# Fitting a nanobody to a greasy patch ringed with charge

The target is a LuxR-family regulatory protein from Haloarchaeobius. The site is mostly helical and poses a mixed problem. Leu37, Val44, Val73 and Leu113 offer a greasy surface, while Asp36, Asp72, Glu79, Arg80, Asp82 and Arg125 surround it with charge. A binder has to bury oily side chains in the middle and match charges and hydrogen bonds around them.

Target: MPATTPFSASRVADVACDRGVDSDRLADALATIHADLAEGGDAVKRHYDDEYDQPWHATEDGLATVLFIGTDVWTQLGERLDLPAELRDAAMAVHAAFARDVMDESVPGSEPLVLPSSRVASLVRAGLSLRQAQVQVLRNEGRSQRAIADALGLDVGTVKTHAYRIDRKVDEARALLAAVDDGED

The binder is a nanobody, and each chain is numbered sequentially.

Starting design: QVQLQESGGGLVQAGGSLRLSCAASGRTNRIANMGWFRQAPGKEREFVAAINPIFGLTNYADSVKGRFTISRDNAKNTVYLQMNSLKPEDTAVYYCAASDSLDPGAEYDYWGQGTQVTVSS

Predicted structure:
């Protein structure tokens, strides 16, 4: 299954091996965390933007953001998602390794968290699946279907299917708005 | 499921203070927003304050900013509302509410029974 997270399969496998956890379980935990954060990620990022004049990083594809969070947040996320402590700690290690690769700076006393970008989160909140939101963000940047497929590790046929489903949802939303407006008049 | 129990309401003189508590029980690990709403007689229920227990993010209604402070104790699954400089217009039934959504604008799914706060002049 193509990953919905920015983490490479080799990174996930290396951390899983180093920590003695199953690689597929770690990949599933990472995906679960990322999807959960898709619903509230823009509110979280907006709050940290307001409080910190500090480095953050949007990934090159514009699909994820690295933030530095309070030291107890990982414990709370693990509890919320019913993650065993060993999987939670392995997921933390994957996030930390990713942050070291993409940023020159850190915030003392904080842990890095990699979450969906605000643009992805807003589309999920509007009713797209996480994968559809990722496709749509890249479409809005003007990328070809081939470039989107390459960025997401998908074949072009799968990108075309997502694009069709997104466009159908948009058409249905426009039709609903038109019907509601006609009823008012 | 989640049950919410408020406590700490009562009668207080204007300018005084009260601290409300809301203890959550049941399957509480999914809770991502907890907050307080209030309803005065004949008025609609209004938002007062909320906290995200995961990230510690807080929001306040403009009418209470600087006077009220929301806080959490995650070990006890409890949130607190410290109400200072109370005014007669703060008189209302205060309801604790909780949501599994990280979005602070999402609807709240769990509600307590309410606790009366009465501020006398």
């Amino acid at each position: 299954m193509p990953a919905t997270t920015p983490f490479s399969a080799s990174r996930v496998a290396d951390v899983a091996c180093d920590r003695g956890v199953d690689s597929d379980r770690l990949a599933d935990a990472l995906a679960t965390i990322h999807a959960d954060l898709a619903e509230g990620g823009d509110a979280v990022k907006r709050h940290y933007d307001d409080e910190y004049d500090q480095p953050w990083h949007a990934t090159e594809d514009g699909l994820a953001t690295v933030l530095f969070i309070g030291t107890d947040v990982w414990t709370q996320l693990g509890e919320r998602l019913d993650l065993p402590a060993e999987l939670r700690d392995a997921a933390m290690a994957v996030h930390a390794a990713f942050a070291r690769d993409v940023m020159d700076e850190s915030v003392p006393g904080s842990e890095p968290l990699v979450l969906p970008s605000s643009r992805v989160a807003s589309l999920v909140r509007a009713g797209l699946s996480l994968r559809q939101a990722q496709v749509q963000v890249l479409r809005n940047e003007g990328r070809s279907q081939r470039a989107i497929a390459d960025a997401l590790g998908l074949d072009v046929g799968t990108v075309k299917t997502h694009a069709y489903r997104i466009d159908r949802k948009v058409d249905e939303a426009r039709a609903l708005l038109a019907a509601v407006d006609d009823g008012e008049d | 499921q989640v049950q919410l129990q408020e406590s700490g309401g009562g009668l207080v003189q204007a300018g005084g203070s009260l601290r409300l508590s809301c203890a959550a029980s049941g399957r509480t690990n999914r809770i991502a927003n907890m907050g307080w709403f209030r309803q005065a007689p004949g008025k609609e229920r209004e938002f007062v304050a909320a906290i995200n227990p995961i990230f510690g993010l807080t929001n306040y209604a403009d009418s209470v900013k600087g006077r009220f402070t929301i806080s959490r104790d995650n070990a006890k699954n409890t949130v607190y509302l410290q109400m200072n400089s109370l005014k007669p217009e703060d008189t209302a039934v205060y309801y604790c509410a909780a949501s599994d959504s990280l979005d602070p604008g999402a609807e709240y799914d769990y509600w307590g029974q309410g606790t009366q706060v009465t501020v006398s002049s």

In the starting model, the binder's Phe55 and Ile54 (CDR2) fill the greasy part, and its Arg27, Arg72 and Asp103 form salt bridges with the target's Asp82, Asp72 and Arg125. Structures and outcomes alike are computed, with each call of stronger or weaker binding resting on how the predicted interface scores; nothing here was measured.

Each variant is compared with the running best. It takes over that role if predicted to bind better, and is dropped otherwise.

## L102N

If the binder carried L102N, in CDR3, would its binding to the target get stronger? No, it is predicted to weaken greatly. Leu102 packs against the target's Asp36 and Leu37, and the model can't place Asn102 with confidence. Asn is polar, so a likely cost in this background is the greasy contact with Leu37.

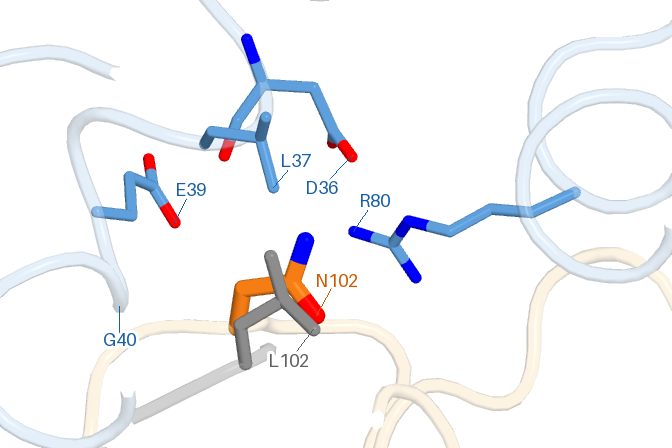
L102N in the earlier design's pose (old side chain gray, new one orange), with target residues Asp36, Leu37, Glu39, Gly40 and Arg80 in blue. Throughout, dashed lines are the polar contacts of just the one model drawn; a bond that most other predictions lack is treated as absent in the text.

## A32E

How would A32E, in CDR1, change the interaction with the target? It is expected to weaken it greatly. Ala32 only grazes the target's Arg80, and Glu32 has no reliable position in the model. Glu could in principle attract Arg80, so the trouble may be its size: a long side chain replaces a very small one.

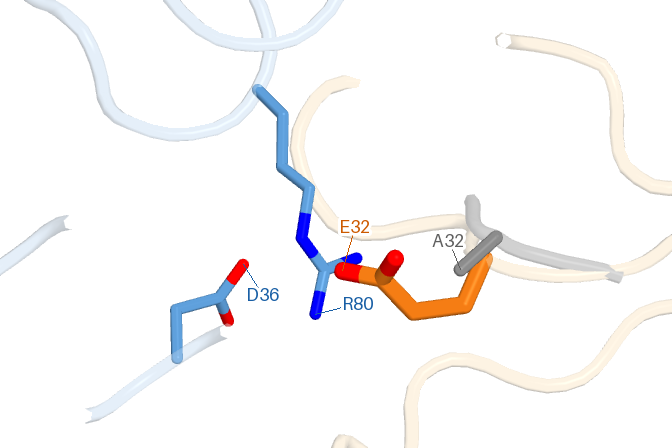
A32E in the earlier design's pose, with target residues Asp36 and Arg80.

## R30G with L102F

Is predicted binding to the target worse or better with R30G in CDR1 and L102F in CDR3? Much worse. Arg30 hydrogen-bonds to the target's Arg80 through its own backbone, and Leu102 packs on Asp36 and Leu37. Neither new residue is placed with confidence. Phe is bulkier than Leu, which may matter, but the pair can't be separated.

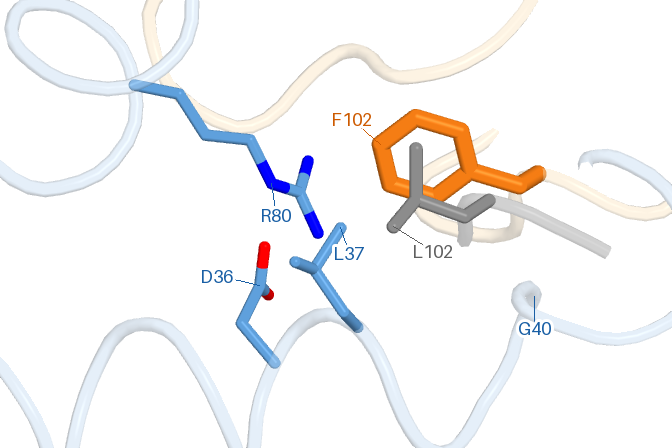
L102F in the earlier design's pose, with target residues Asp36, Leu37, Gly40 and Arg80.

## I31P with L102I

Rank I31P (CDR1) plus L102I (CDR3) against the running best: which is predicted to bind the target more strongly? The running best, by a wide margin. Ile31 makes only slight contact with the target's Arg80, while Leu102 covers Asp36 and Leu37. Ile is about as greasy as Leu, so lost polarity or charge can't be the reason, and the contacts don't show which replacement does the harm.

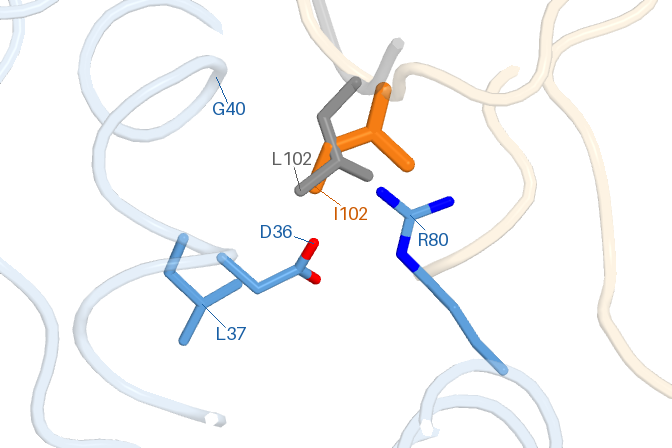
L102I in the earlier design's pose, with target residues Asp36, Leu37, Gly40 and Arg80.

## A32R

If the binder carried A32R, would its binding to the target get stronger? No, the prediction is a large loss. Ala32 lies lightly against the target's Arg80, and the model finds no dependable place for Arg32. Arg would bring a second positive charge near Arg80, but the negatively charged Glu32 fails too. Size is the simpler inference for both.

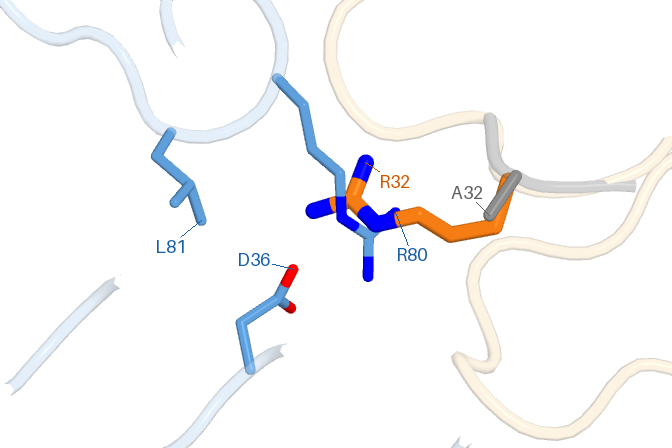
A32R in the earlier design's pose, with target residues Asp36, Arg80 and Leu81.

## F55W with L102I

How would F55W in CDR2, together with L102I in CDR3, change the interaction with the target? The model expects it to be much weaker. Phe55 sits among the target's Leu37, Val44, Val73 and Leu113, and Leu102 packs on Asp36 and Leu37; confidence in both positions is lost. Trp keeps the aromatic character but is larger, so it may fit less well. L102I could equally be responsible.

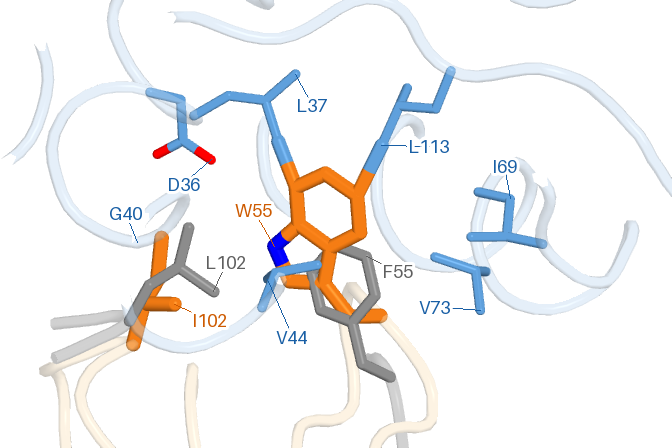
F55W and L102I, with target residues Asp36, Leu37, Gly40, Val44, Ile69, Val73 and Leu113.

## I54L with D103S

Is predicted binding worse or better with I54L in CDR2 and D103S in CDR3? Much worse. Ile54 packs on the target's Gln76, Leu77 and Arg80, and Asp103 forms a salt bridge with Arg125. Neither replacement is confidently placed. Ser has no charge to offer Arg125, which makes D103S the likelier culprit, though the two were never tried apart.

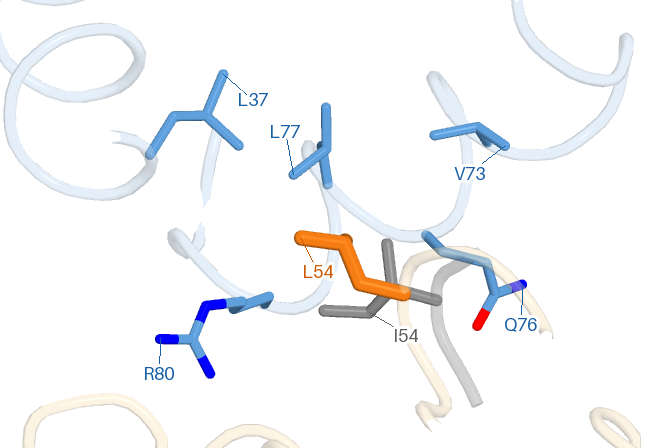
I54L in the earlier design's pose, with target residues Leu37, Val73, Gln76, Leu77 and Arg80.

## R27D with P104Q

Rank R27D (CDR1) plus P104Q (CDR3) against the running best: which is predicted to bind more strongly? The running best, clearly and by a lot. Arg27 forms a salt bridge with the target's Asp82, and Pro104 rests on Ala43. Asp27 would set negative against negative, a plausible cause, but P104Q may contribute as well.

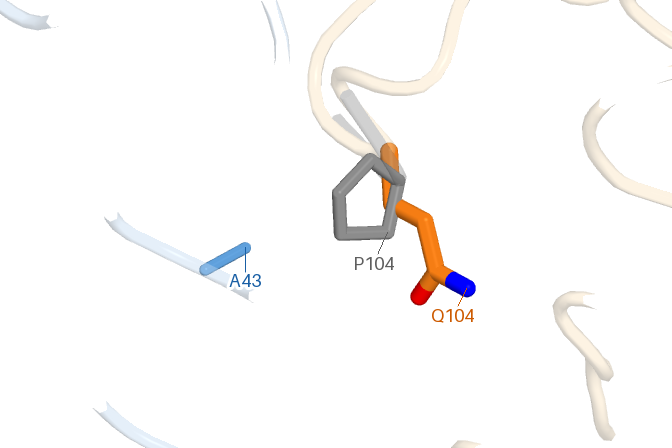
P104Q in the earlier design's pose, with target residue Ala43.

## L57Y

If the binder carried L57Y, in CDR2, would its binding to the target get stronger? Yes, it is predicted to, and Tyr57 is carried forward. Leu57 packs on the target's Val44 and His47; Tyr57 keeps both and adds Ala43. A larger aromatic side chain probably covers more of this surface. Elsewhere, Asp103 comes to rest against Glu39.

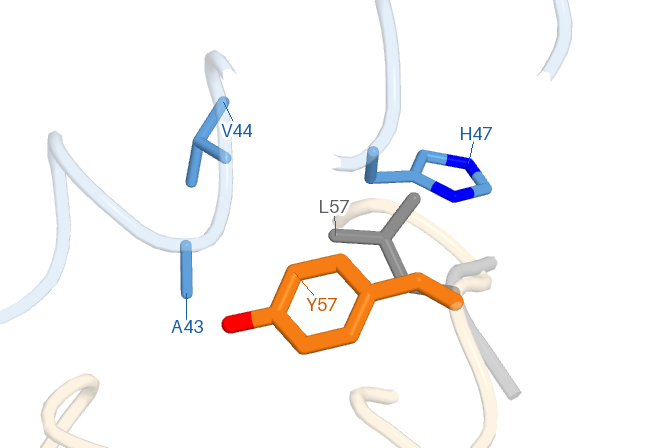
L57Y, with target residues Ala43, Val44 and His47.

## R27K with L102V

How would R27K in CDR1 and L102V in CDR3 change the interaction with the target? Together they are predicted to weaken it severely. Arg27 pairs with the target's Asp82, and Leu102 packs on Asp36 and Leu37, but neither Lys27 nor Val102 gets a trustworthy placement. Lys keeps the positive charge, while Val is smaller than Leu and may fill less space. Which one matters more stays open.

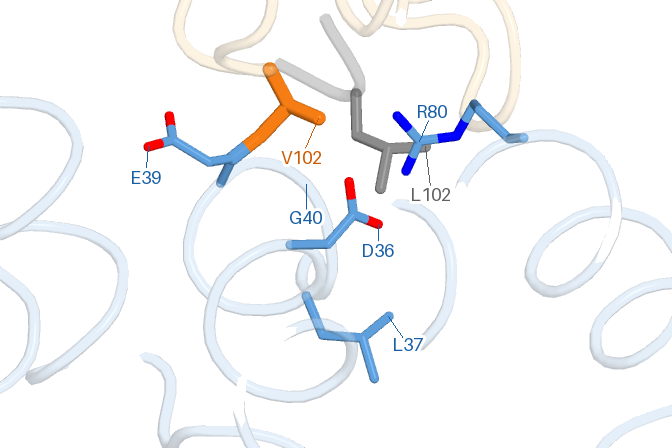
L102V, with target residues Asp36, Leu37, Glu39, Gly40 and Arg80.

## P53L with L102N

Is predicted binding worse or better with P53L in CDR2 and L102N in CDR3, now alongside Tyr57? Better, and both replacements are carried forward. Pro53 has no steady contact, and Leu53 only brushes the target's Gln76. Leu102 gives up its packing on Asp36 and Leu37, but Asn102 hydrogen-bonds to both the backbone and the side chain of Asp36.

Asp103 also gains a salt bridge with Arg125, as in the starting design, and Pro104 touches Gly40. In exchange, Arg27 loses its salt bridge with Asp82, and Ser101 its hydrogen bond to Glu39. The polar match with Asp36 may explain the gain, but L102N alone failed in the starting design, so the credit belongs to the combination and its background.

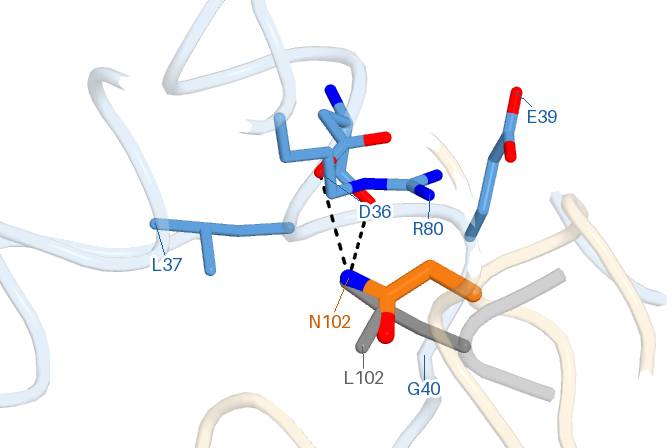
L102N, with target residues Asp36, Leu37, Glu39, Gly40 and Arg80.

## N29Y

Rank N29Y, in CDR1, against the running best: which is predicted to bind the target more strongly? The running best, by a large margin. Asn29 hydrogen-bonds to the target's Glu79 backbone and to Asp82. Tyr29 makes neither bond and merely skims Glu79 and Arg80. Losing those polar contacts is the probable reason.

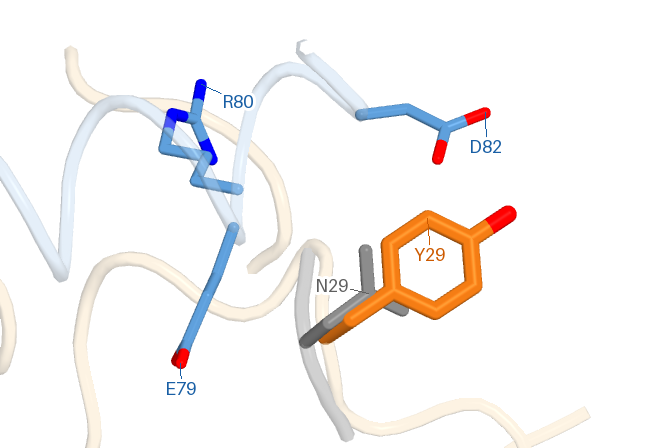
N29Y, with target residues Glu79, Arg80 and Asp82.

## Y57L

If the binder carried Y57L, restoring the original residue in CDR2, would its binding to the target get stronger? No, it is predicted to weaken, though less drastically than with N29Y. Leu57 touches the same target residues as Tyr57: Ala43, Val44 and His47. The contact list therefore doesn't explain the drop; Tyr's larger aromatic surface may.

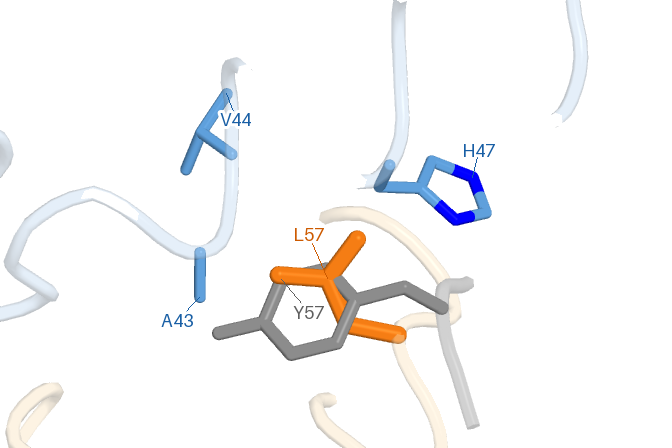
Y57L, with target residues Ala43, Val44 and His47.

## A32V with Y57E

How would A32V in CDR1 and Y57E in CDR2 change the interaction with the target? They are expected to weaken it greatly. Ala32 sits lightly by the target's Arg80, and Tyr57 packs on Ala43, Val44 and His47; the model is unsure of both new residues. A charged Glu suits Ala43 and Val44 poorly, but A32V is not ruled out.

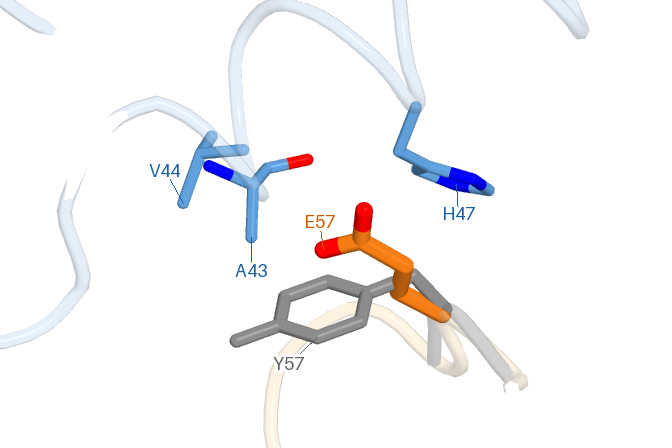
Y57E in the earlier design's pose, with target residues Ala43, Val44 and His47.

## F55N with Y57K

Is predicted binding worse or better with F55N and Y57K, both in CDR2? Far worse. Phe55 fills the space among the target's Leu37, Val44, Val73 and Leu113, next to Tyr57 on Ala43, Val44 and His47. With Asn and Lys there, the model loses its confident fit. Two greasy aromatic surfaces go at once, a likely cause that can't be divided between them.

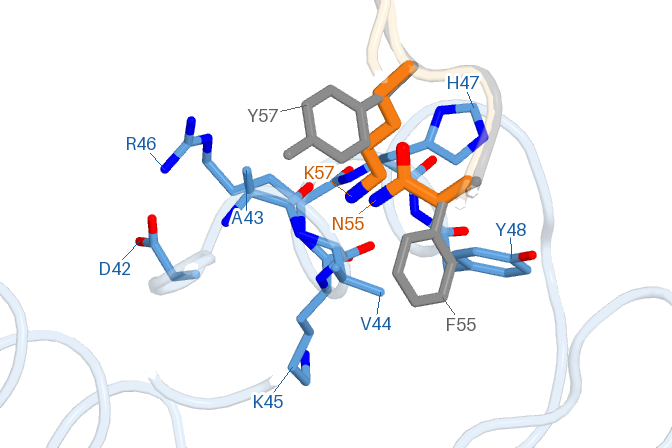
F55N and Y57K in the earlier design's pose, with target residues including Ala43, Val44, His47 and Tyr48.

## F55D

Rank F55D against the running best: which is predicted to bind the target more strongly? The running best, by far. This time Phe55 changes alone, and Asp55 finds no convincing place among Leu37, Val44, Val73 and Leu113. A negative charge probably pays a high price in such greasy surroundings.

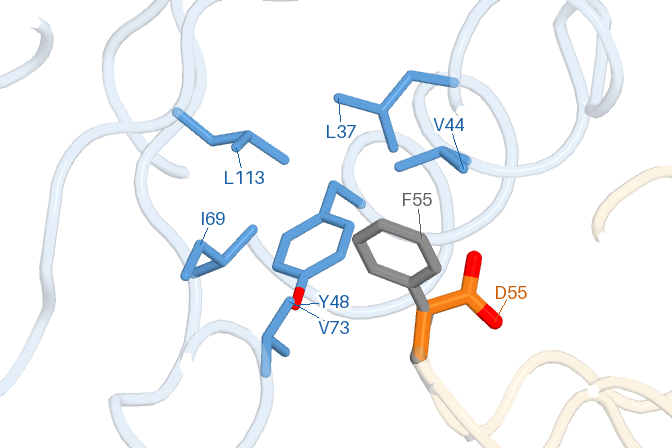
F55D in the earlier design's pose, with target residues Leu37, Val44, Tyr48, Ile69, Val73 and Leu113.

## The design that remains

The overall best is the variant carrying P53L, L57Y and L102N. It is predicted to bind far better than the starting design, with moderate confidence in its interface.

Final design: QVQLQESGGGLVQAGGSLRLSCAASGRTNRIANMGWFRQAPGKEREFVAAINLIFGYTNYADSVKGRFTISRDNAKNTVYLQMNSLKPEDTAVYYCAASDSNDPGAEYDYWGQGTQVTVSS

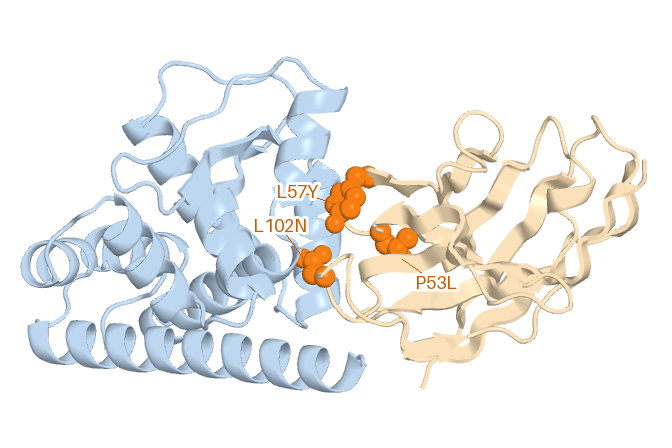
The whole final complex, target pale blue and binder pale orange, with the side chains that differ from the start as orange spheres.

## What this target wants from a binder

The predictions favor a greasy, aromatic centre. Position 55 should stay Phe: Asp fails there by itself, and Trp and Asn fail in company. Position 57 favors Tyr over Leu in two backgrounds, and the charged residues tried there, Glu and Lys, appear only in failing pairs. Ile54 supports this centre on Gln76, Leu77 and Arg80.

Around it, polar groups need partners. Asn29 is worth keeping for Glu79 and Asp82, Arg72 pairs with Asp72, and an acid at 103 suits Arg125, although D103S was tested only alongside I54L. Position 102 depends on context: Asn works with Leu53 and Tyr57 in place, reaching Asp36, but not in the starting design.

Position 32 is best left small, since both Glu and Arg fail there alone. One weakness remains in the final model: the binder's Arg30 lies close to the target's Arg80, like charge near like, even as it hydrogen-bonds there.